Scientist: The target is an ASCH domain-containing protein from Empedobacter, possibly just one domain of it: MTNLFQANPNQYFSLIGKSVNDELFQSFQTEFESDISEQNIPQGKIVLYKEKGISVKIVDEMIVSIKFYLSPNPICKVYEGQNIFDLNRNIDETQVRKSNDYQRIINNDPNRLANDYSRLNCLFSFDSMTGEFLTIEILNKL

The starting nanobody, numbered sequentially along its chain, is: QVQLQESGGGLVQAGGSLRLSCAASGNFFSLSTYGWYRQAPGKEREFVAAISSGGSTKYADSVKGRFTISRDNAKNTVYLQMNSLKPEDTAVYYCASSSGDYWGQGTQVTVSS

Here is the predicted structure of the unmutated complex.
Amino acid sequence: MTNLFQANPNQYFSLIGKSVNDELFQSFQTEFESDISEQNIPQGKIVLYKEKGISVKIVDEMIVSIKFYLSPNPICKVYEGQNIFDLNRNIDETQVRKSNDYQRIINNDPNRLANDYSRLNCLFSFDSMTGEFLTIEILNKL
Amino acid sequence: QVQLQESGGGLVQAGGSLRLSCAASGNFFSLSTYGWYRQAPGKEREFVAAISSGGSTKYADSVKGRFTISRDNAKNTVYLQMNSLKPEDTAVYYCASSSGDYWGQGTQVTVSS
């Protein structure tokens, strides 16, 4: 199936915890055969799918997160697929901050350029200087 | 394919100056917030300075008055002018966009006493 993930964004959650050798991830790689770059990090690597606005973090040969880039950036194209969780891309950080559905996350870098919020195993990040919706990162399976 | 590349580091005596550059490739440089971070050996990465797409700036307290961040949208480049350098400024300096990733290898700054 050539559009398993693009036709059903809940399938992205099923990748978390899978080995890089799992058939599901190989299906993902086939669907997203595009301008790919890899960056080594101390814990493993990040695979960036530049034309799709998606990155995958891999630690110990397991997929640990998938990030979707929602605003113009120098790293990749903006993700233009279906909404994750039906989230409207135009949602305002002020609305998120007032919502009982989101929890503000304080990270180890208090000067990080983004404000982070968690909901339903995802991290939602907003530009701390402009309020622009930057990324959604899936951190766990459903 | 490096999207952000740092340059301009080097060895300098205390009290001296350096200008770091962060060259971005891509169509959306002017639409992003950019920041500089640094990491000394054995220490956690720390924030140094940021500049938004609208030109607003933010600085860590340890560098206020000594460092100036700027951007040149025609050259797709962010700069960090570092004056009155101290040995504690010794670190690898990284630039990043507000998306939380850094994709450069950094540039070493060494300030000798």
């Amino acid at each position: 199936m050539t559009n398993l993930f693009q036709a059903n964004p809940n399938q992205y959650f099923s990748l978390i915890g899978k080995s890089v050798n799992d058939e599901l991830f190989q299906s993902f790689q086939t669907e997203f055969e595009s301008d790919i770059s890899e960056q080594n990090i101390p814990q493993g690597k990040i695979v960036l799918y530049k034309e799709k606005g998606i990155s995958v973090k891999i630690v110990d040969e397991m997929i640990v997160s998938i990030k979707f880039y929602l605003s113009p950036n120098p790293i990749c194209k903006v993700y233009e697929g279906q909404n994750i969780f039906d989230l409207n891309r135009n949602i305002d950080e002020t609305q998120v901050r007032k919502s009982n559905d989101y929890q503000r996350i304080i990270n180890n870098d208090p000067n990080r350029l983004a404000n982070d919020y968690s909901r339903l195993n995802c991290l939602f990040s907003f530009d701390s200087m402009t309020g622009e919706f930057l990324t959604i990162e899936i951190l766990n399976k459903l | 394919q490096v999207q952000l590349q740092e340059s301009g580091g080097g060895l300098v005596q205390a009290g001296g100056s350096l200008r770091l550059s962060c060259a971005a490739s891509g169509n959306f440089f002017s639409l992003s917030t950019y920041g500089w971070y640094r990491q000394a050996p054995g220490k956690e990465r720390e924030f140094v300075a940021a500049i938004s797409s609208g030109g607003s700036t933010k600085y860590a307290d340890s560098v206020k008055g000594r460092f100036t961040i700027s951007r040149d949208n025609a050259k797709n480049t962010v700069y960090l002018q570092m004056n009155s350098l101290k040995p504690e400024d010794t670190a690898v300096y990284y630039c990043a966009s507000s998306s939380g990733d850094y994709w450069g290898q950094g540039t070493q700054v060494t300030v000798s006493s």

Colleague: All the structures and outcomes here are computed from models of the interface, not measured.

Scientist: Could the swaps S52T+S99R weaken the interaction with the target?

Colleague: Yes, they are predicted to weaken it. In the binder, S52 of CDR2 rests against target M129, while S99 of CDR3 just brushes a patch including target Y69, I75 and L134. The variant has no reliable pose. A long, charged arginine may fit that largely hydrophobic patch poorly, but neither swap is tested alone.

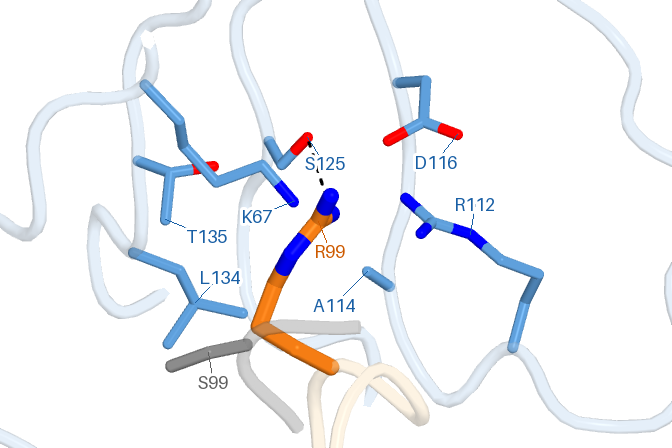
S99R near target K67, L134 and T135, with the old side chain gray, the new one orange and target residues blue. Each close-up shows one of several predicted models, with close polar atoms joined by dashes; the text goes by what most predictions agree on, which may be fewer bonds.

Scientist: Does S52L+S56N make this a better binder?

Colleague: No, a worse one in the predictions. Both CDR2 serines face target M129, S56 only glancingly. Leucine might seem a natural partner for methionine, but the variant's placement is too uncertain for contacts to explain the loss.

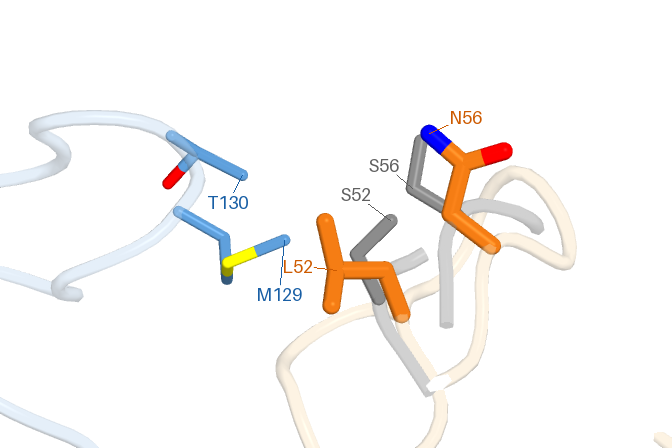
S52L+S56N with target M129 and T130.

Scientist: Is the L31R+S52I+D101Y variant predicted to bind more strongly?

Colleague: No, it appears to bind far more weakly, with no dependable pose. These swaps replace the binder's CDR1 leucine against target P72, its serine against target M129, and a CDR3 aspartate that forms a salt bridge to target K67 and a hydrogen bond to target Y69. Tyrosine cannot supply that negative charge, which plausibly contributes.

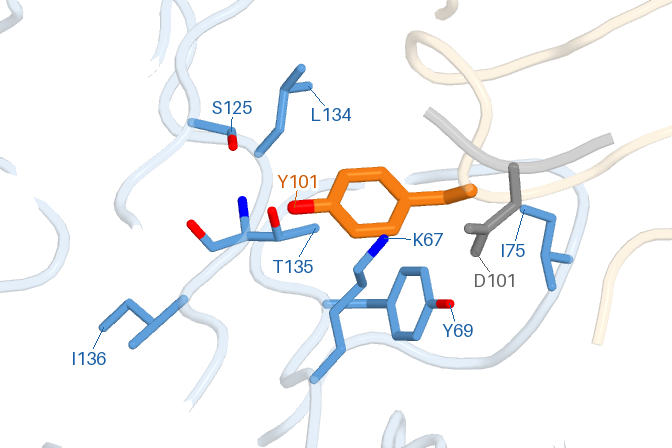
D101Y laid onto the earlier design's pose, near target K67, Y69 and I75.

Scientist: Does F28P+S98K compromise binding relative to the best design so far?

Colleague: Yes, severely, according to the model, which cannot place it with confidence. Binder F28 in CDR1 lies against target P72, and binder S98 in CDR3 hydrogen-bonds to target D127. Lysine would complement that aspartate's charge, but may be too long for the space. Proline could also distort CDR1.

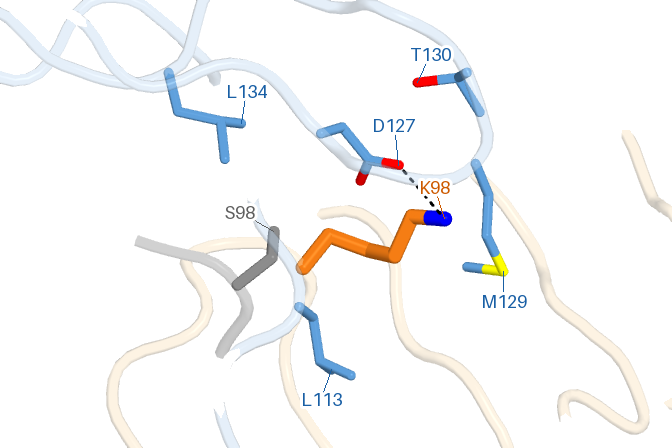
S98K with target L113, D127 and L134.

Scientist: Could Y34F+S98R weaken the interaction?

Colleague: Yes, it likely weakens it greatly, and no clear pose emerges. Binder Y34 in CDR1 sits against target P74, and phenylalanine keeps the ring while dropping the hydroxyl. Arginine offers target D127 another large positive partner, so I suspect crowding outweighs charge there.

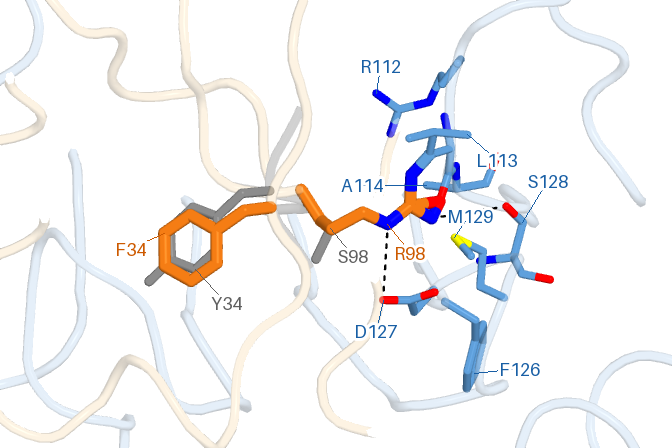
Y34F+S98R with target R112, L113 and D127.

Scientist: Does S56L+S98E improve the binder?

Colleague: No, it is predicted to be much worse, without a settled pose. Leucine enlarges the binder's peripheral residue beside target M129. Glutamate replaces the serine bonded to target D127, adding both length and possible repulsion between two acids.

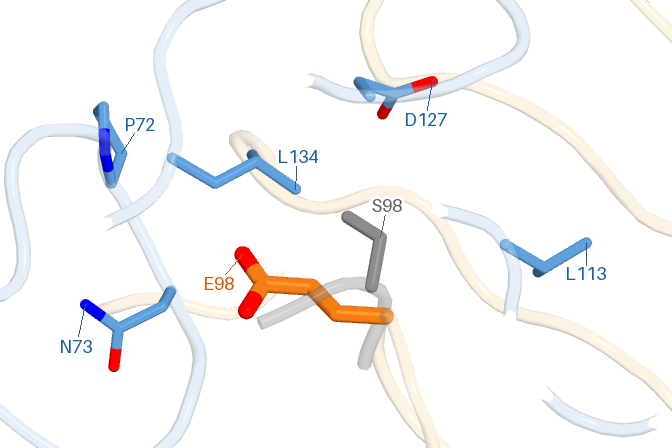
S98E with target L113, D127 and L134.

Scientist: Is S53W+S98N expected to bind more strongly?

Colleague: No, far more weakly, and its modelled position is unreliable. Binder S53 in CDR2 only grazes target T130, and tryptophan adds considerable bulk there. Asparagine could in principle hydrogen-bond to target D127, yet it too is larger than serine. Size at binder position 98 is a recurring suspect, though each design carries a second swap.

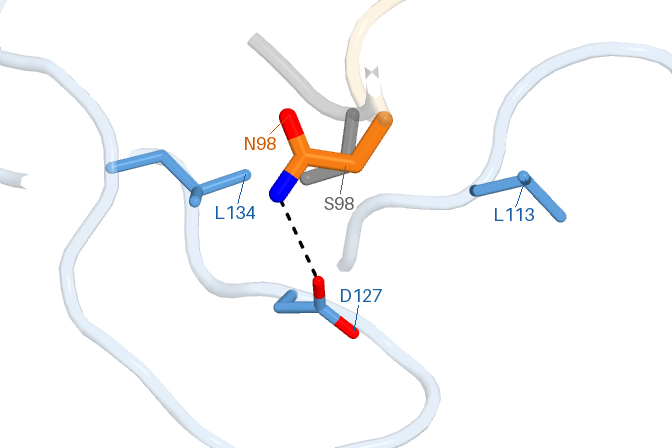
S98N with target L113, D127 and L134.

Scientist: Does T33D+K58R compromise binding?

Colleague: Yes, the predicted loss is large, leaving no trustworthy pose. Binder T33 in CDR1 hydrogen-bonds to target D127 and leans on target M129, so aspartate probably sets one negative charge against another. The CDR2 swap keeps a positive charge at a position only lightly touching target M129.

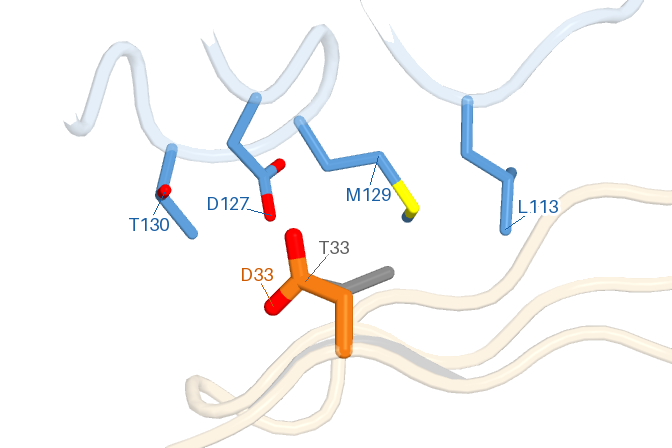
T33D laid onto the earlier design's pose, near target L113, D127 and M129.

Scientist: Could S32Y+G35A+A50H weaken the interaction?

Colleague: Yes, it likely weakens it sharply. Binder S32 in CDR1 skims the target's P72 to P74 loop. Binder G35 lies just beside target L113, and A50 in CDR2 presses against that leucine. All three grow, which may hinder a close approach, but no pose is firm enough to show which matters.

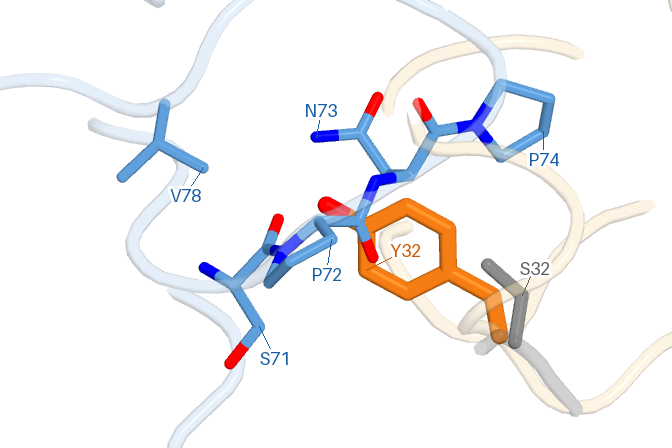
S32Y laid onto the earlier design's pose, near target P72, N73 and P74.

Scientist: Does S52T+Y102F make this a better binder?

Colleague: Yes, it is predicted to, and it becomes the best design so far. Binder Y102 in CDR3 has only marginal contact with target Q39, whereas phenylalanine nestles against target Q39, I46, L48 and I75. Shedding the hydroxyl probably suits this mostly hydrophobic surface. Binder T52 keeps target M129 and adds T130. Binder K58 also gains packing on that methionine as T33 loses it, and binder Y37 leaves target L113.

Scientist: Which swap deserves the credit?

Colleague: Neither is isolated. However, S52T also appears in the weaker design with S99R, which makes the arginine the likelier problem there.

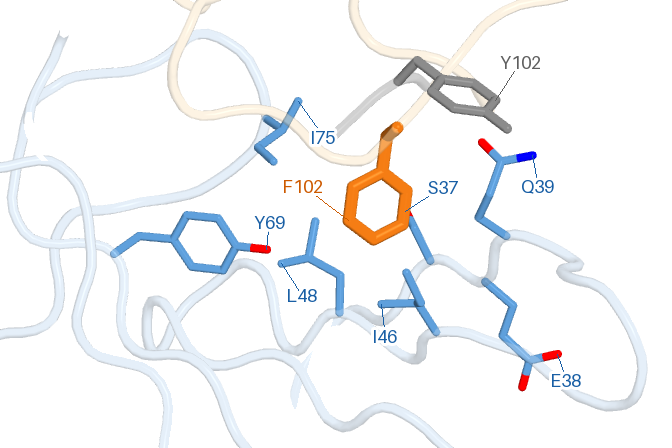
Y102F with target Q39, I46, L48 and I75.

Scientist: With those two swaps carried forward, is F28L+S97D+S98T predicted to bind more strongly?

Colleague: No, it appears to bind far more weakly. Binder F28 by now has no consistent contact, and leucine reaches target N73. Binder D97 in CDR3 stays against target P74 as the serine does, but brings a charge to a nonpolar ring. Binder T98 trades the hydrogen bond to target D127 for contact with target L113, while binder A50 loses that leucine and Q3 loses target I75. Even threonine's extra methyl may disturb the fit.

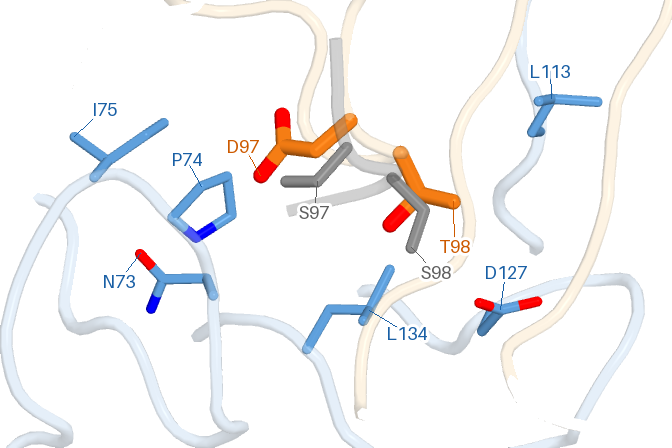
S97D+S98T with target P74, L113 and D127.

Scientist: Does S32Y+T33L compromise binding relative to the best design so far?

Colleague: Yes, heavily in the model, with no convincing pose. Binder S32 now hydrogen-bonds to the backbone of target P72, and binder T33 to target D127. Tyrosine puts its hydroxyl much farther out and leucine has none, so both bonds are probably lost.

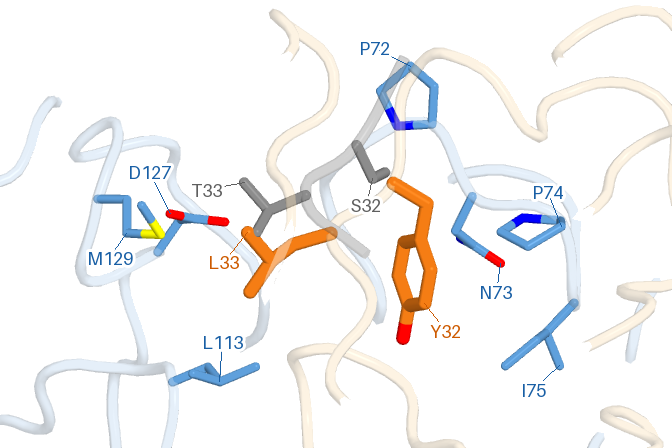
S32Y+T33L with target P72, N73, P74 and D127.

Scientist: Could F28Q+S32T+S98A weaken the interaction?

Colleague: Unlikely; it should strengthen it, making this the best design so far. Binder Q28 brushes target N73 and P74, where phenylalanine has no lasting contact. Binder T32 gives up the bond to the target P72 backbone for light contact with that loop and target E132. Binder A98 gives up the bond to target D127, sitting loosely among target L113, D127 and L134.

Scientist: How does losing hydrogen bonds help?

Colleague: The contacts don't explain it, and the three swaps share the credit. Still, alanine is the only replacement at binder position 98 that is smaller than serine, which suggests size matters more there than the bond.

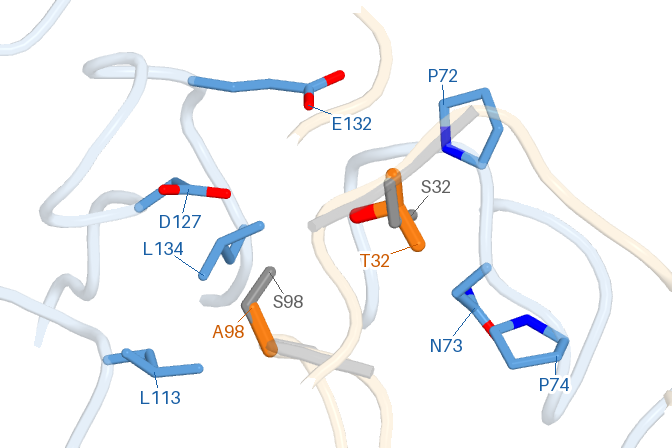
S32T+S98A with target P72, N73, L113, D127 and L134.

Scientist: Keeping those three as well, does G35E+S99Y make a better binder?

Colleague: No, a much worse one in the predictions, and its pose is unresolved. Glutamate brings charge and bulk to the binder's glycine position beside target L113. Tyrosine replaces a serine lightly touching target Y69, I75, L134 and their neighbors. As with arginine at binder position 99, there may simply be too little room.

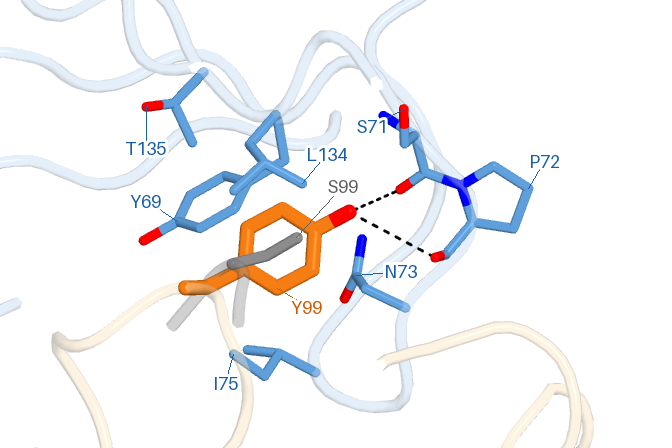
S99Y with target Y69, I75, L134 and T135.

Scientist: Is T32Q+G35E+S56N predicted to bind more strongly?

Colleague: No, it appears to bind far more weakly, despite added contacts. Binder Q32 goes beyond threonine's light touch, hydrogen-bonding to target S71 and the P72 backbone and lying against P72 and N73. Binder N56 still only grazes target M129. Binder E35 and K58 now press on target L113, binder A50 loses it, and binder A98 gains target L134. Burying glutamate beside leucine may cost more than the new bonds return, though its effect isn't isolated.

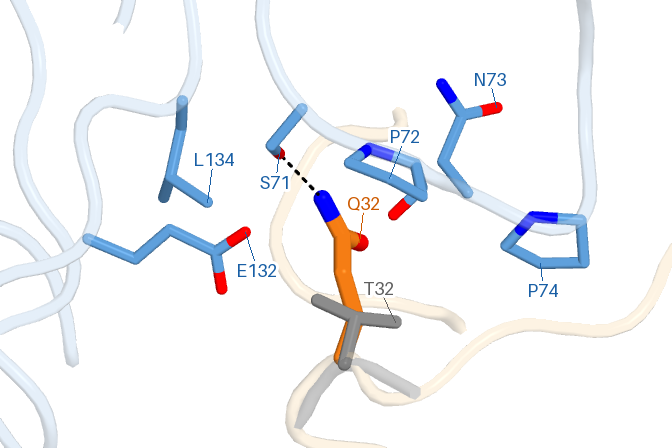
T32Q with target S71, P72 and N73.

Scientist: Does A50V+G100P compromise binding?

Colleague: Yes, the computed loss is large. Binder V50 meets target L113 just as alanine does, but P100 in CDR3 loses glycine's faint contact with target I75. The pose shifts, and the binder's framework Y37 loses target N111. Valine's bulk or proline's rigid backbone could be responsible.

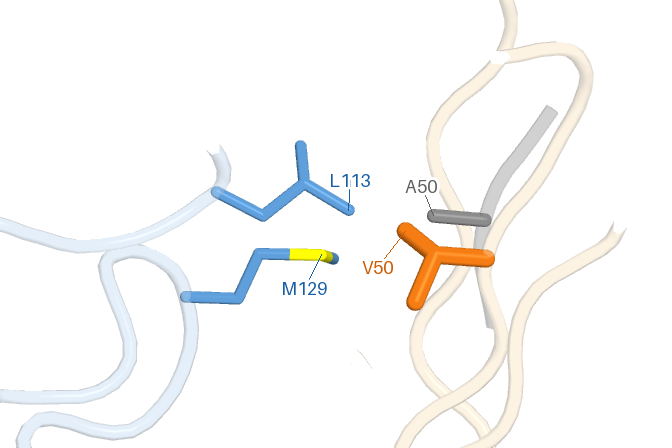
A50V with target L113 and M129.

Scientist: Which design is best overall?

Colleague: The one carrying F28Q+S32T+S52T+S98A+Y102F. It is predicted to bind far better than the start, with moderate confidence in the interface: QVQLQESGGGLVQAGGSLRLSCAASGNQFSLTTYGWYRQAPGKEREFVAAITSGGSTKYADSVKGRFTISRDNAKNTVYLQMNSLKPEDTAVYYCASASGDFWGQGTQVTVSS

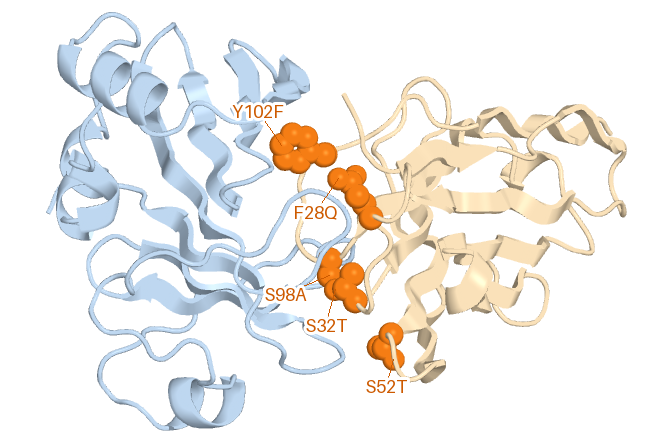
The final complex, with the target pale blue, the binder pale orange and side chains that differ from the start as orange spheres.

Scientist: So what does this target want from a binder?

Colleague: The predictions favor a hydrophobic ring at binder 102 against target Q39, I46, L48 and I75, an acid at binder 101 for target K67, and a small hydroxyl at binder 33 for target D127. Binder T52 and K58 cover target M129. Binder L4, S30, Y34 and S97 hold the target's P72 to P74 loop, while the binder's framework Y37, R45 and F47 meet target N111.

They also favor small side chains at binder 35, 50, 98 and 99, around target L113 and L134, and flexible glycine at binder 100. They disfavor bulk or charge at those positions and acids facing target D127. Since the swaps come in groups, these preferences remain inferences, but extra contacts alone do not ensure better predicted binding.